The binder covers a stretch of β-strands and adjoining loops on a DUF6314 domain-containing protein from Pseudonocardiaceae. The strands carry many aromatic and aliphatic side chains, while the loops present several charged ones.

Target sequence: MPFAITDLTAHFAGSWRLSREIVATDGEPIGTADGEAVFTVEDGVLVYRETGRMRLGAYTGPMSRTLRYHPAGGGRAAVHFDHGGFFHDLDLSTGAWATDHPCRDDIYRGEYLVLDAGHWRQEWVVTGPAKDHVITTRFTRG

Starting antibody Fv: VH: QVQLVQSGAEVKKPGASVKVSCKASGYSLKDFAMHWVRQAPGQGLEWMGYIYPRKGETKYNEKFKGKATMTSDTSASTAYMELSSLRSDDTAVYYCARWWDAFLDDEYWGQGTTVTVSS VL: DIVMTQSPSTLSASVGDRVTITCKASQSIKNNLAWYQQKPGKAPKLLISDNNILMSGVPSRFSGSGSGTEFTLTISSLQPDDFATYFCQQLHSGTTTFGQGTKLEIK

Folding the sequences together gives this model.
């Protein structure tokens, strides 16, 4: 049973450990990442900052990304990139959400699942003329 | 860290062929498409196509079918683009590029390879 | 193919000016538009993807706006490093195409 979210900020604020896997849609491994994600509240916006290390083929090095979750009441938000462009909608009122984002010639289909107060995950299926992979990120509070 | 380093400038006569190389370092060539873009002197950018080694797939801009051939050698981390039956209007700078992905990494371009076709 | 038409072809401006460059698509491309900067002898540099997603390390004075068939790149206060040629690119469908370019020159 998904874990319903009644207050997005209260649930997500703070620190999370992340573990990420990138695989081809045929299941062949492409890469991994490990790190930390921190949600901070800044002027009513829940700012997500991830940092860590990525292993992608022969590449191993730092990774970072910032997203802005604009709460819209309860478990809802509009998710934006750091510089303001819209990424996707979010509604975790039931603890599960499916969404998409078209980007260039690609389509990103995302799913969120909240498991309990301290565990959640995302899965993004990326398809396009020259892309074909699945990105799974698991988060544990801490 | 990620670098795309292309082969040096070429001067060719009409009717010859040329093969431009693009050596990738700092990532797995197999797992990402390599795009090729040309730019004639004083002109804009023109997409030629891509090779995606993981699936063994190529896609060509229709304008370049039969003219360009894109291949890769993943063990050498190198992509290639070959032009046949060169004409003077093939004189251009040719770029390889790995395009931006919203989740994975930045966009990287090679330094460009100038191909001059003159009699 | 989707034709991308930029205007103006050449633009003269001074440091500190607000500059706009327009790109028009021959059919709707939704938000599937990128902006590139290119300096002489260098490869193009991606500035903006999906109309308004600013790339890491690109100064906040650059912004994109519009949708569908008309798009605008804005530089809010021109700096010396911004004198370059700018291209739009559509990635909506089929063969990706670029605009013809806009050369931004110092006045």
């Amino acid at each position: 049973m998904p874990f319903a979210i009644t207050d997005l900020t209260a649930h997500f604020a703070g620190s999370w450990r992340l573990s990420r896997e990138i695989v081809a849609t045929d299941g062949e491994p492409i890469g991994t990442a490990d790190g930390e994600a921190v949600f901070t509240v800044e002027d009513g916006v829940l700012v997500y900052r991830e940092t860590g290390r990525m292993r992608l083929g022969a590449y191993t090095g730092p990774m970072s990304r910032t997203l802005r979750y604009h709460p819209a009441g309860g478990g809802r938000a509009a998710v934006h990139f750091d510089h303001g462009g819209f990424f996707h909608d979010l509604d975790l009122s039931t603890g599960a959400w499916a969404t998409d984002h078209p980007c260039r010639d690609d389509i990103y289909r995302g799913e969120y699942l909240v498991l309990d107060a301290g565990h959640w995950r995302q899965e993004w299926v990326v398809t396009g003329p020259a892309k074909d992979h699945v990105i799974t990120t698991r988060f544990t509070r801490g | 860290q990620v670098q795309l380093v292309q082969s040096g400038a070429e001067v060719k006569k009409p009717g010859a062929s040329v093969k431009v190389s693009c050596k990738a370092s700092g990532y797995s060539l197999k797992d990402f498409a390599m795009h090729w873009v040309r730019q004639a002197p004083g002109q804009g950018l023109e997409w030629m196509g891509y090779i995606y080694p993981r699936k063994g797939e190529t896609k060509y801009n229709e304008k370049f079918k039969g003219k360009a051939t894109m291949t890769s050698d993943t063990s050498a981390s190198t992509a290639y683009m070959e032009l046949s039956s060169l004409r003077s209007d093939d004189t251009a700078v040719y770029y390889c590029a790995r395009w931006w992905d919203a989740f994975l990494d930045d966009e990287y371009w090679g330094q460009g390879t100038t191909v001059t076709v003159s009699s | 193919d989707i034709v991308m038409t930029q205007s103006p072809s050449t633009l003269s401006a001074s440091v500190g000016d607000r500059v706009t460059i327009t790109c028009k698509a021959s059919q709707s491309i939704k938000n599937n538009l990128a902006w590139y900067q290119q300096k002489p002898g260098k490869a193009p540099k991606l500035l903006i993807s999906d109309n308004n997603i600013l790339m890491s390390g690109v100064p906040s004075r650059f912004s994109g706006s519009g949708s569908g068939t008309e798009f605008t790149l804005t530089i809010s206060s021109l700096q010396p490093d911004d004198f370059a040629t700018y291209f739009c690119q559509q990635l909506h469908s089929g063969t990706t195409t670029f605009g013809q370019g806009t050369k931004l020159e110092i006045k």

Binder residues are marked VH or VL, and unmarked residues belong to the target; numbering is sequential along each chain. All structures and effects on binding are computational predictions, not measurements. Each candidate is made from, and compared with, the best design so far, called the reference.

The first candidate changes VH glutamate 57 to leucine, VH aspartate 105 to isoleucine and VL alanine 34 to tryptophan, and is computed to be unfavorable. The original residues make little or no contact with the target. The new complex cannot be modelled reliably, so the cause remains open.

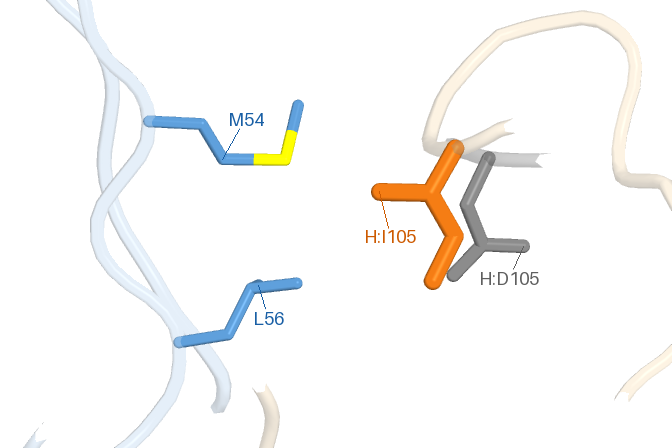
VH aspartate 105 to isoleucine, with the old side chain gray, the new one orange, and the target's Met54 and Leu56 blue. Only one of the repeated predictions is pictured each time, with dashes for its possible hydrogen bonds; a bond that most other predictions lack is treated as absent in the text.

Changing VH arginine 54 to phenylalanine, VH phenylalanine 103 to tyrosine and VH aspartate 105 to methionine is computed to be unfavorable. In the reference, VH Arg54 forms a salt bridge with Glu28, and VH Phe103 lies against Arg65, Tyr108, Trp124 and Ile135. Losing the charge pair or burying a hydroxyl could be costly, but the candidate's placement is too uncertain to tell.

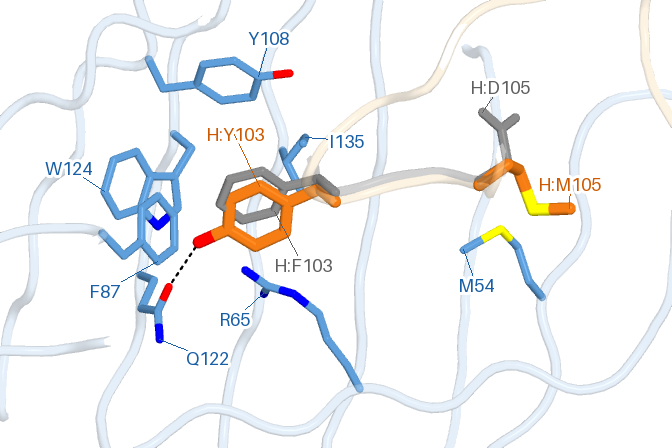
VH phenylalanine 103 to tyrosine and VH aspartate 105 to methionine, with Arg65, Tyr108, Trp124 and Ile135.

The replacement of VH alanine 102 to leucine, in CDR-H3, is computed to be strongly favorable. Alanine reaches only Tyr108. Leucine keeps that contact and its backbone hydrogen bond while extending to Phe81 and Phe87, probably filling an aromatic hollow that a methyl group leaves open. Nearby, VL Asn32 gains a hydrogen bond to the Arg104 backbone, although VH Glu107 loses its salt bridge to that residue. This candidate becomes the reference.

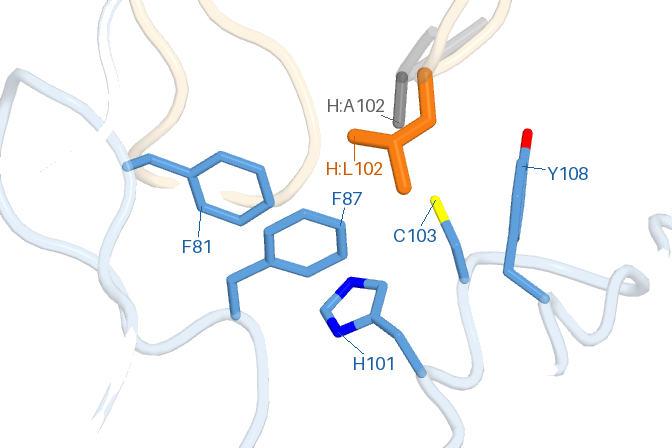
VH alanine 102 to leucine, with Phe81, Phe87 and Tyr108.

A candidate combining VH serine 28 to asparagine, VL leucine 91 to glutamine and VL serine 93 to asparagine is computed to be favorable. VH Asn28 has no lasting contact, and VL Gln91 rests against Arg104 as leucine did. The backbones of VL Asn93 and VL Gly94 now hydrogen bond to Asp105. Better seating of CDR-L3 may explain the gain, though no single replacement can be credited. All three are carried forward.

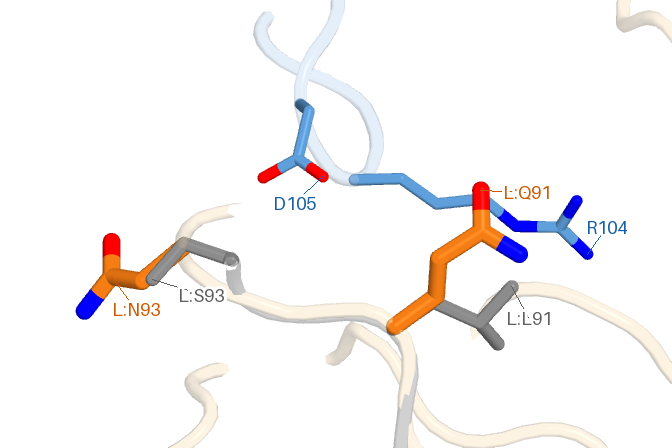
VL leucine 91 to glutamine and VL serine 93 to asparagine, with Arg104 and Asp105.

Changing VL glutamine 91 to glutamate is computed to be about neutral. The side chain shifts its contact from Arg104 to Asp105, bringing its negative charge near both Asp105 and Asp106. Repulsion may offset gains elsewhere, including a restored salt bridge between VH Glu107 and Arg104. The reference keeps glutamine.

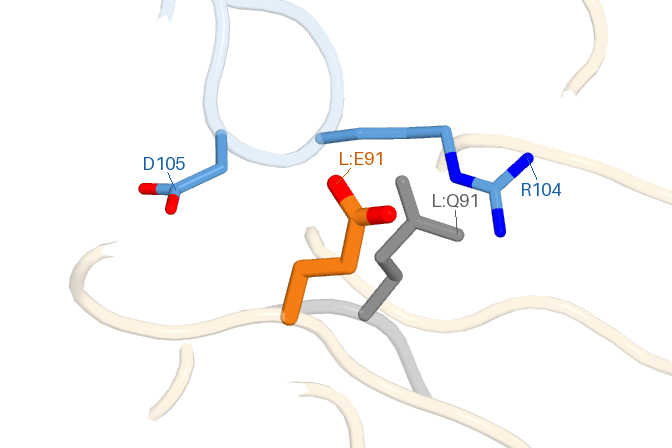
VL glutamine 91 to glutamate, with Arg104 and Asp105.

In CDR-L2, VL aspartate 50 to isoleucine is computed to be unfavorable. Aspartate only grazes Cys103 and Arg104, whereas isoleucine sits against Cys103. The added contact does not explain the result; a polar side chain may simply suit the neighborhood of Arg104 better.

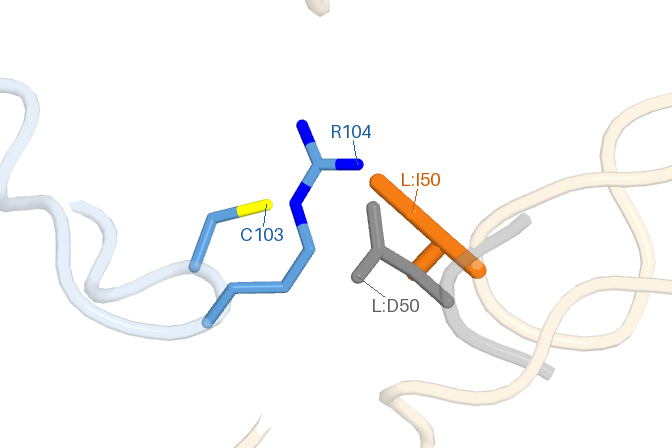
VL aspartate 50 to isoleucine, with Cys103 and Arg104.

Together, VH tyrosine 52 to phenylalanine, VH phenylalanine 103 to leucine and VL glutamine 91 to glutamate are computed to make little difference. VH Phe52 retains the contacts with Ala130 and Lys131. VH Leu103 keeps Tyr108, Trp124 and Ile135 but no longer reaches Arg65 or Phe87. This time VL Glu91 forms a salt bridge with Arg104, while remaining close to Asp105. Gains and losses may cancel, and the reference stands.

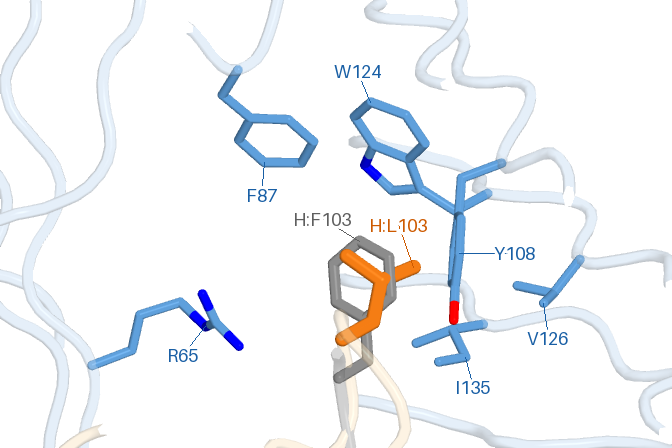
VH phenylalanine 103 to leucine, with Arg65, Phe87, Tyr108, Trp124 and Ile135.

The single replacement VH leucine 102 to lysine is computed to be strongly unfavorable. Lysine still touches Phe81 and Tyr108, adds Cys103 and hydrogen bonds to His101, but loses Phe87. One hydrogen bond probably cannot repay the cost of taking a charged amine out of water and placing it among aromatic rings.

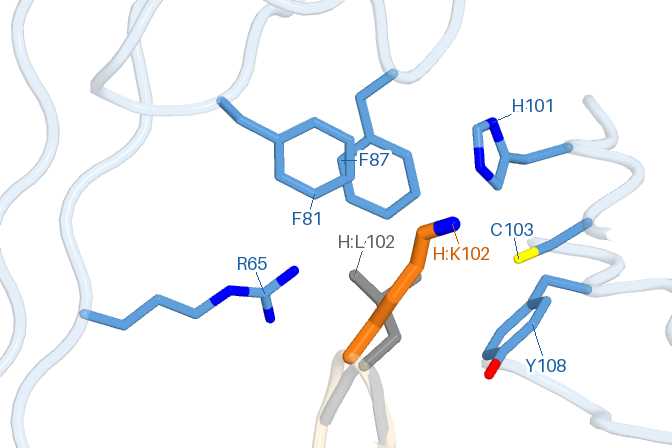
VH leucine 102 to lysine, with Phe81, Phe87, His101 and Tyr108.

The next candidate changes VH lysine 30 to arginine, VH leucine 102 to valine and VL asparagine 32 to tyrosine, and is computed to be unfavorable. VH Arg30 gains a salt bridge with Glu28. VH Val102 meets the same three rings as leucine but, being shorter, may fill the space less well. VL Tyr32 lies against Cys103 and Arg104 without asparagine's hydrogen bond to the Arg104 backbone. The separate effects cannot be resolved.

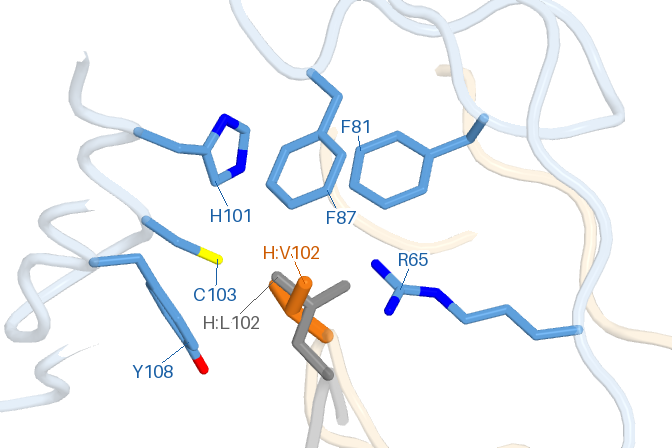
VH leucine 102 to valine, with Phe81, Phe87 and Tyr108.

Combining VH aspartate 101 to glutamine, VH leucine 102 to arginine and VL serine 49 to tryptophan is computed to be strongly unfavorable. VH Gln101 gives up a hydrogen bond to Tyr108 and a salt bridge with Lys131, and VL Trp49, in the framework, loses a hydrogen bond to Arg104. VH Arg102, like lysine, bonds to His101 but brings charge into the aromatic hollow. Any of these could contribute.

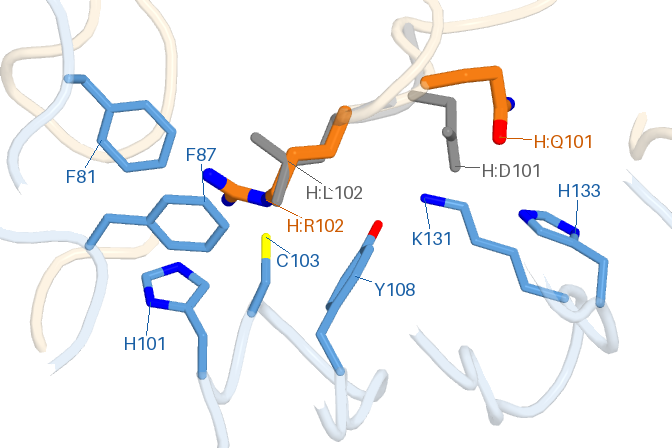
VH leucine 102 to arginine and VH aspartate 101 to glutamine, with Phe81, His101, Tyr108 and Lys131.

In CDR-H3, VH tryptophan 99 to aspartate is computed to be favorable. Tryptophan has no consistent partner in the reference, whereas aspartate forms salt bridges with both Arg104 and Lys131. VH Asp101 loses its own bridge to Lys131 but gains a hydrogen bond to His133, and VH Leu102 trades Phe87 for Cys103. Placing a small acid between two basic groups is the likely benefit, and this candidate becomes the reference.

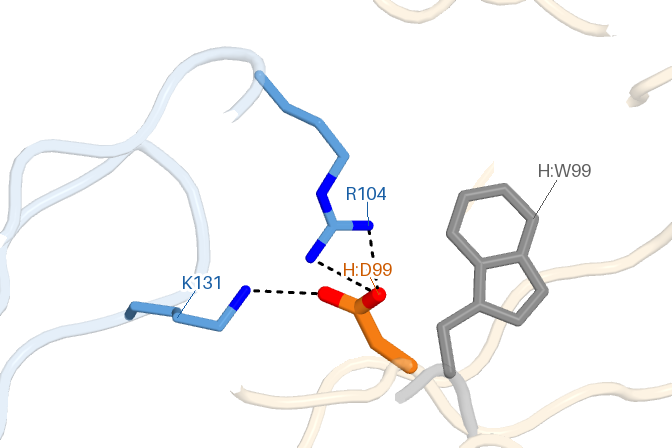
VH tryptophan 99 to aspartate, with Arg104 and Lys131.

Changing VH lysine 55 to phenylalanine, in CDR-H2, is computed to be strongly unfavorable. Both side chains touch Asp132, but only lysine can pair with its charge. The ring probably shields the carboxylate from water without offering it a partner. The salt bridge between VH Asp99 and Lys131 also disappears.

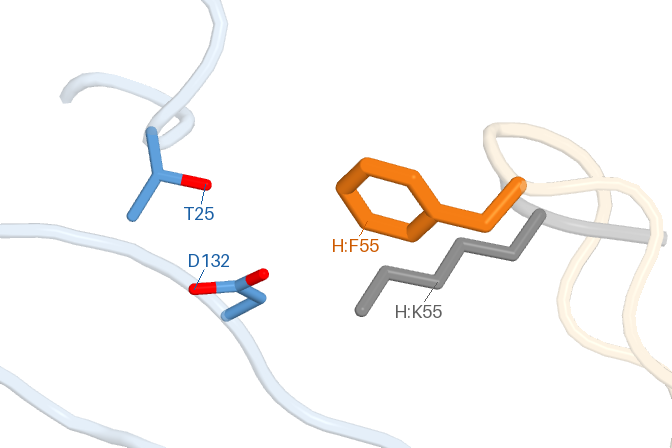
VH lysine 55 to phenylalanine, with Thr25 and Asp132.

A candidate with VH alanine 33 to valine, VL aspartate 50 to threonine and VL glycine 94 to phenylalanine is computed to be unfavorable. VH Val33 gains contact with Ala130 as VH Tyr50 loses it, and VL Thr50 only brushes Cys103. VL Phe94 keeps its backbone hydrogen bond to Asp105, but the one from VL Asn93 is lost. Disturbance of CDR-L3 is one possible cause.

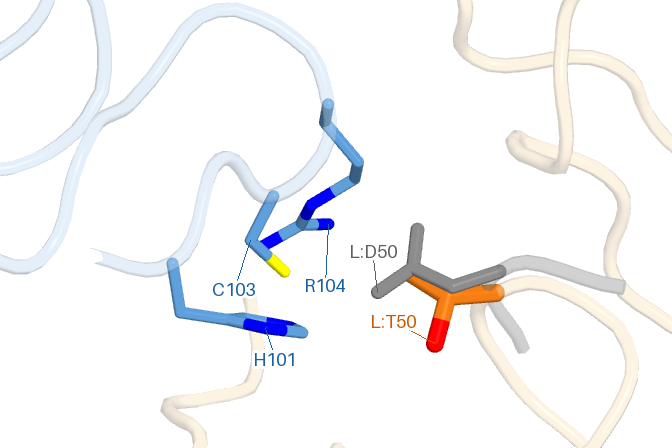
VL aspartate 50 to threonine, with His101, Cys103 and Arg104.

Changing VH phenylalanine 32 to leucine, VH glutamate 57 to phenylalanine and VL aspartate 50 to threonine is computed to be about neutral. Both VH positions remain peripheral, and VL Thr50 touches Cys103 as aspartate does. Lys131 switches its salt bridge from VH Asp99 to VH Asp101. Threonine appears tolerable here, suggesting that it does not alone explain the preceding result. The reference is unchanged.

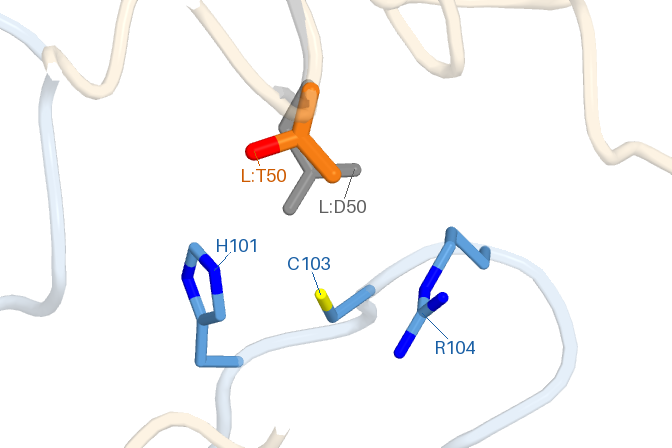
VL aspartate 50 to threonine in this candidate, with His101, Cys103 and Arg104.

The best design overall carries VH Asn28, VH Asp99, VH Leu102, VL Gln91 and VL Asn93. It is computed to be far more favorable than the start, and its interface is predicted with confidence.

Final sequence: VH: QVQLVQSGAEVKKPGASVKVSCKASGYNLKDFAMHWVRQAPGQGLEWMGYIYPRKGETKYNEKFKGKATMTSDTSASTAYMELSSLRSDDTAVYYCARDWDLFLDDEYWGQGTTVTVSS VL: DIVMTQSPSTLSASVGDRVTITCKASQSIKNNLAWYQQKPGKAPKLLISDNNILMSGVPSRFSGSGSGTEFTLTISSLQPDDFATYFCQQQHNGTTTFGQGTKLEIK

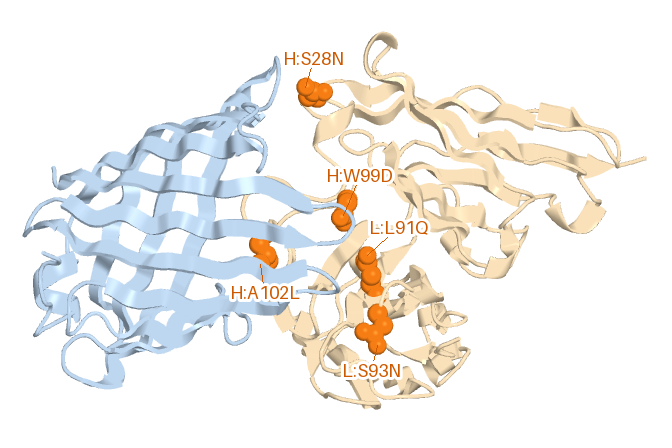
The whole final complex, with the target pale blue, the binder pale orange, and side chains that differ from the start as orange spheres.

The predictions favor a CDR-H3 that places nonpolar side chains on the target's strands: leucine at VH 102 against Phe81 and Tyr108, a bulky hydrophobic residue at VH 103 against Trp124 and Ile135, and VH Leu104 beside Ile22. Around this core they favor complementary charge, with aspartate at VH 99 between Arg104 and Lys131 and lysine at VH 55 facing Asp132. VH Lys30 and VH Arg54 also pair with Glu28. Hydrogen bonds complete the modelled interface, from VH Asp101 to Tyr108 and His133, from VL Asn32 and VL Gln91 to Arg104, and from the backbone of VL 93 and VL 94 to Asp105. The predictions disfavor a positive charge or a very small side chain at VH 102, an uncharged ring at VH 55, and isoleucine at VL 50.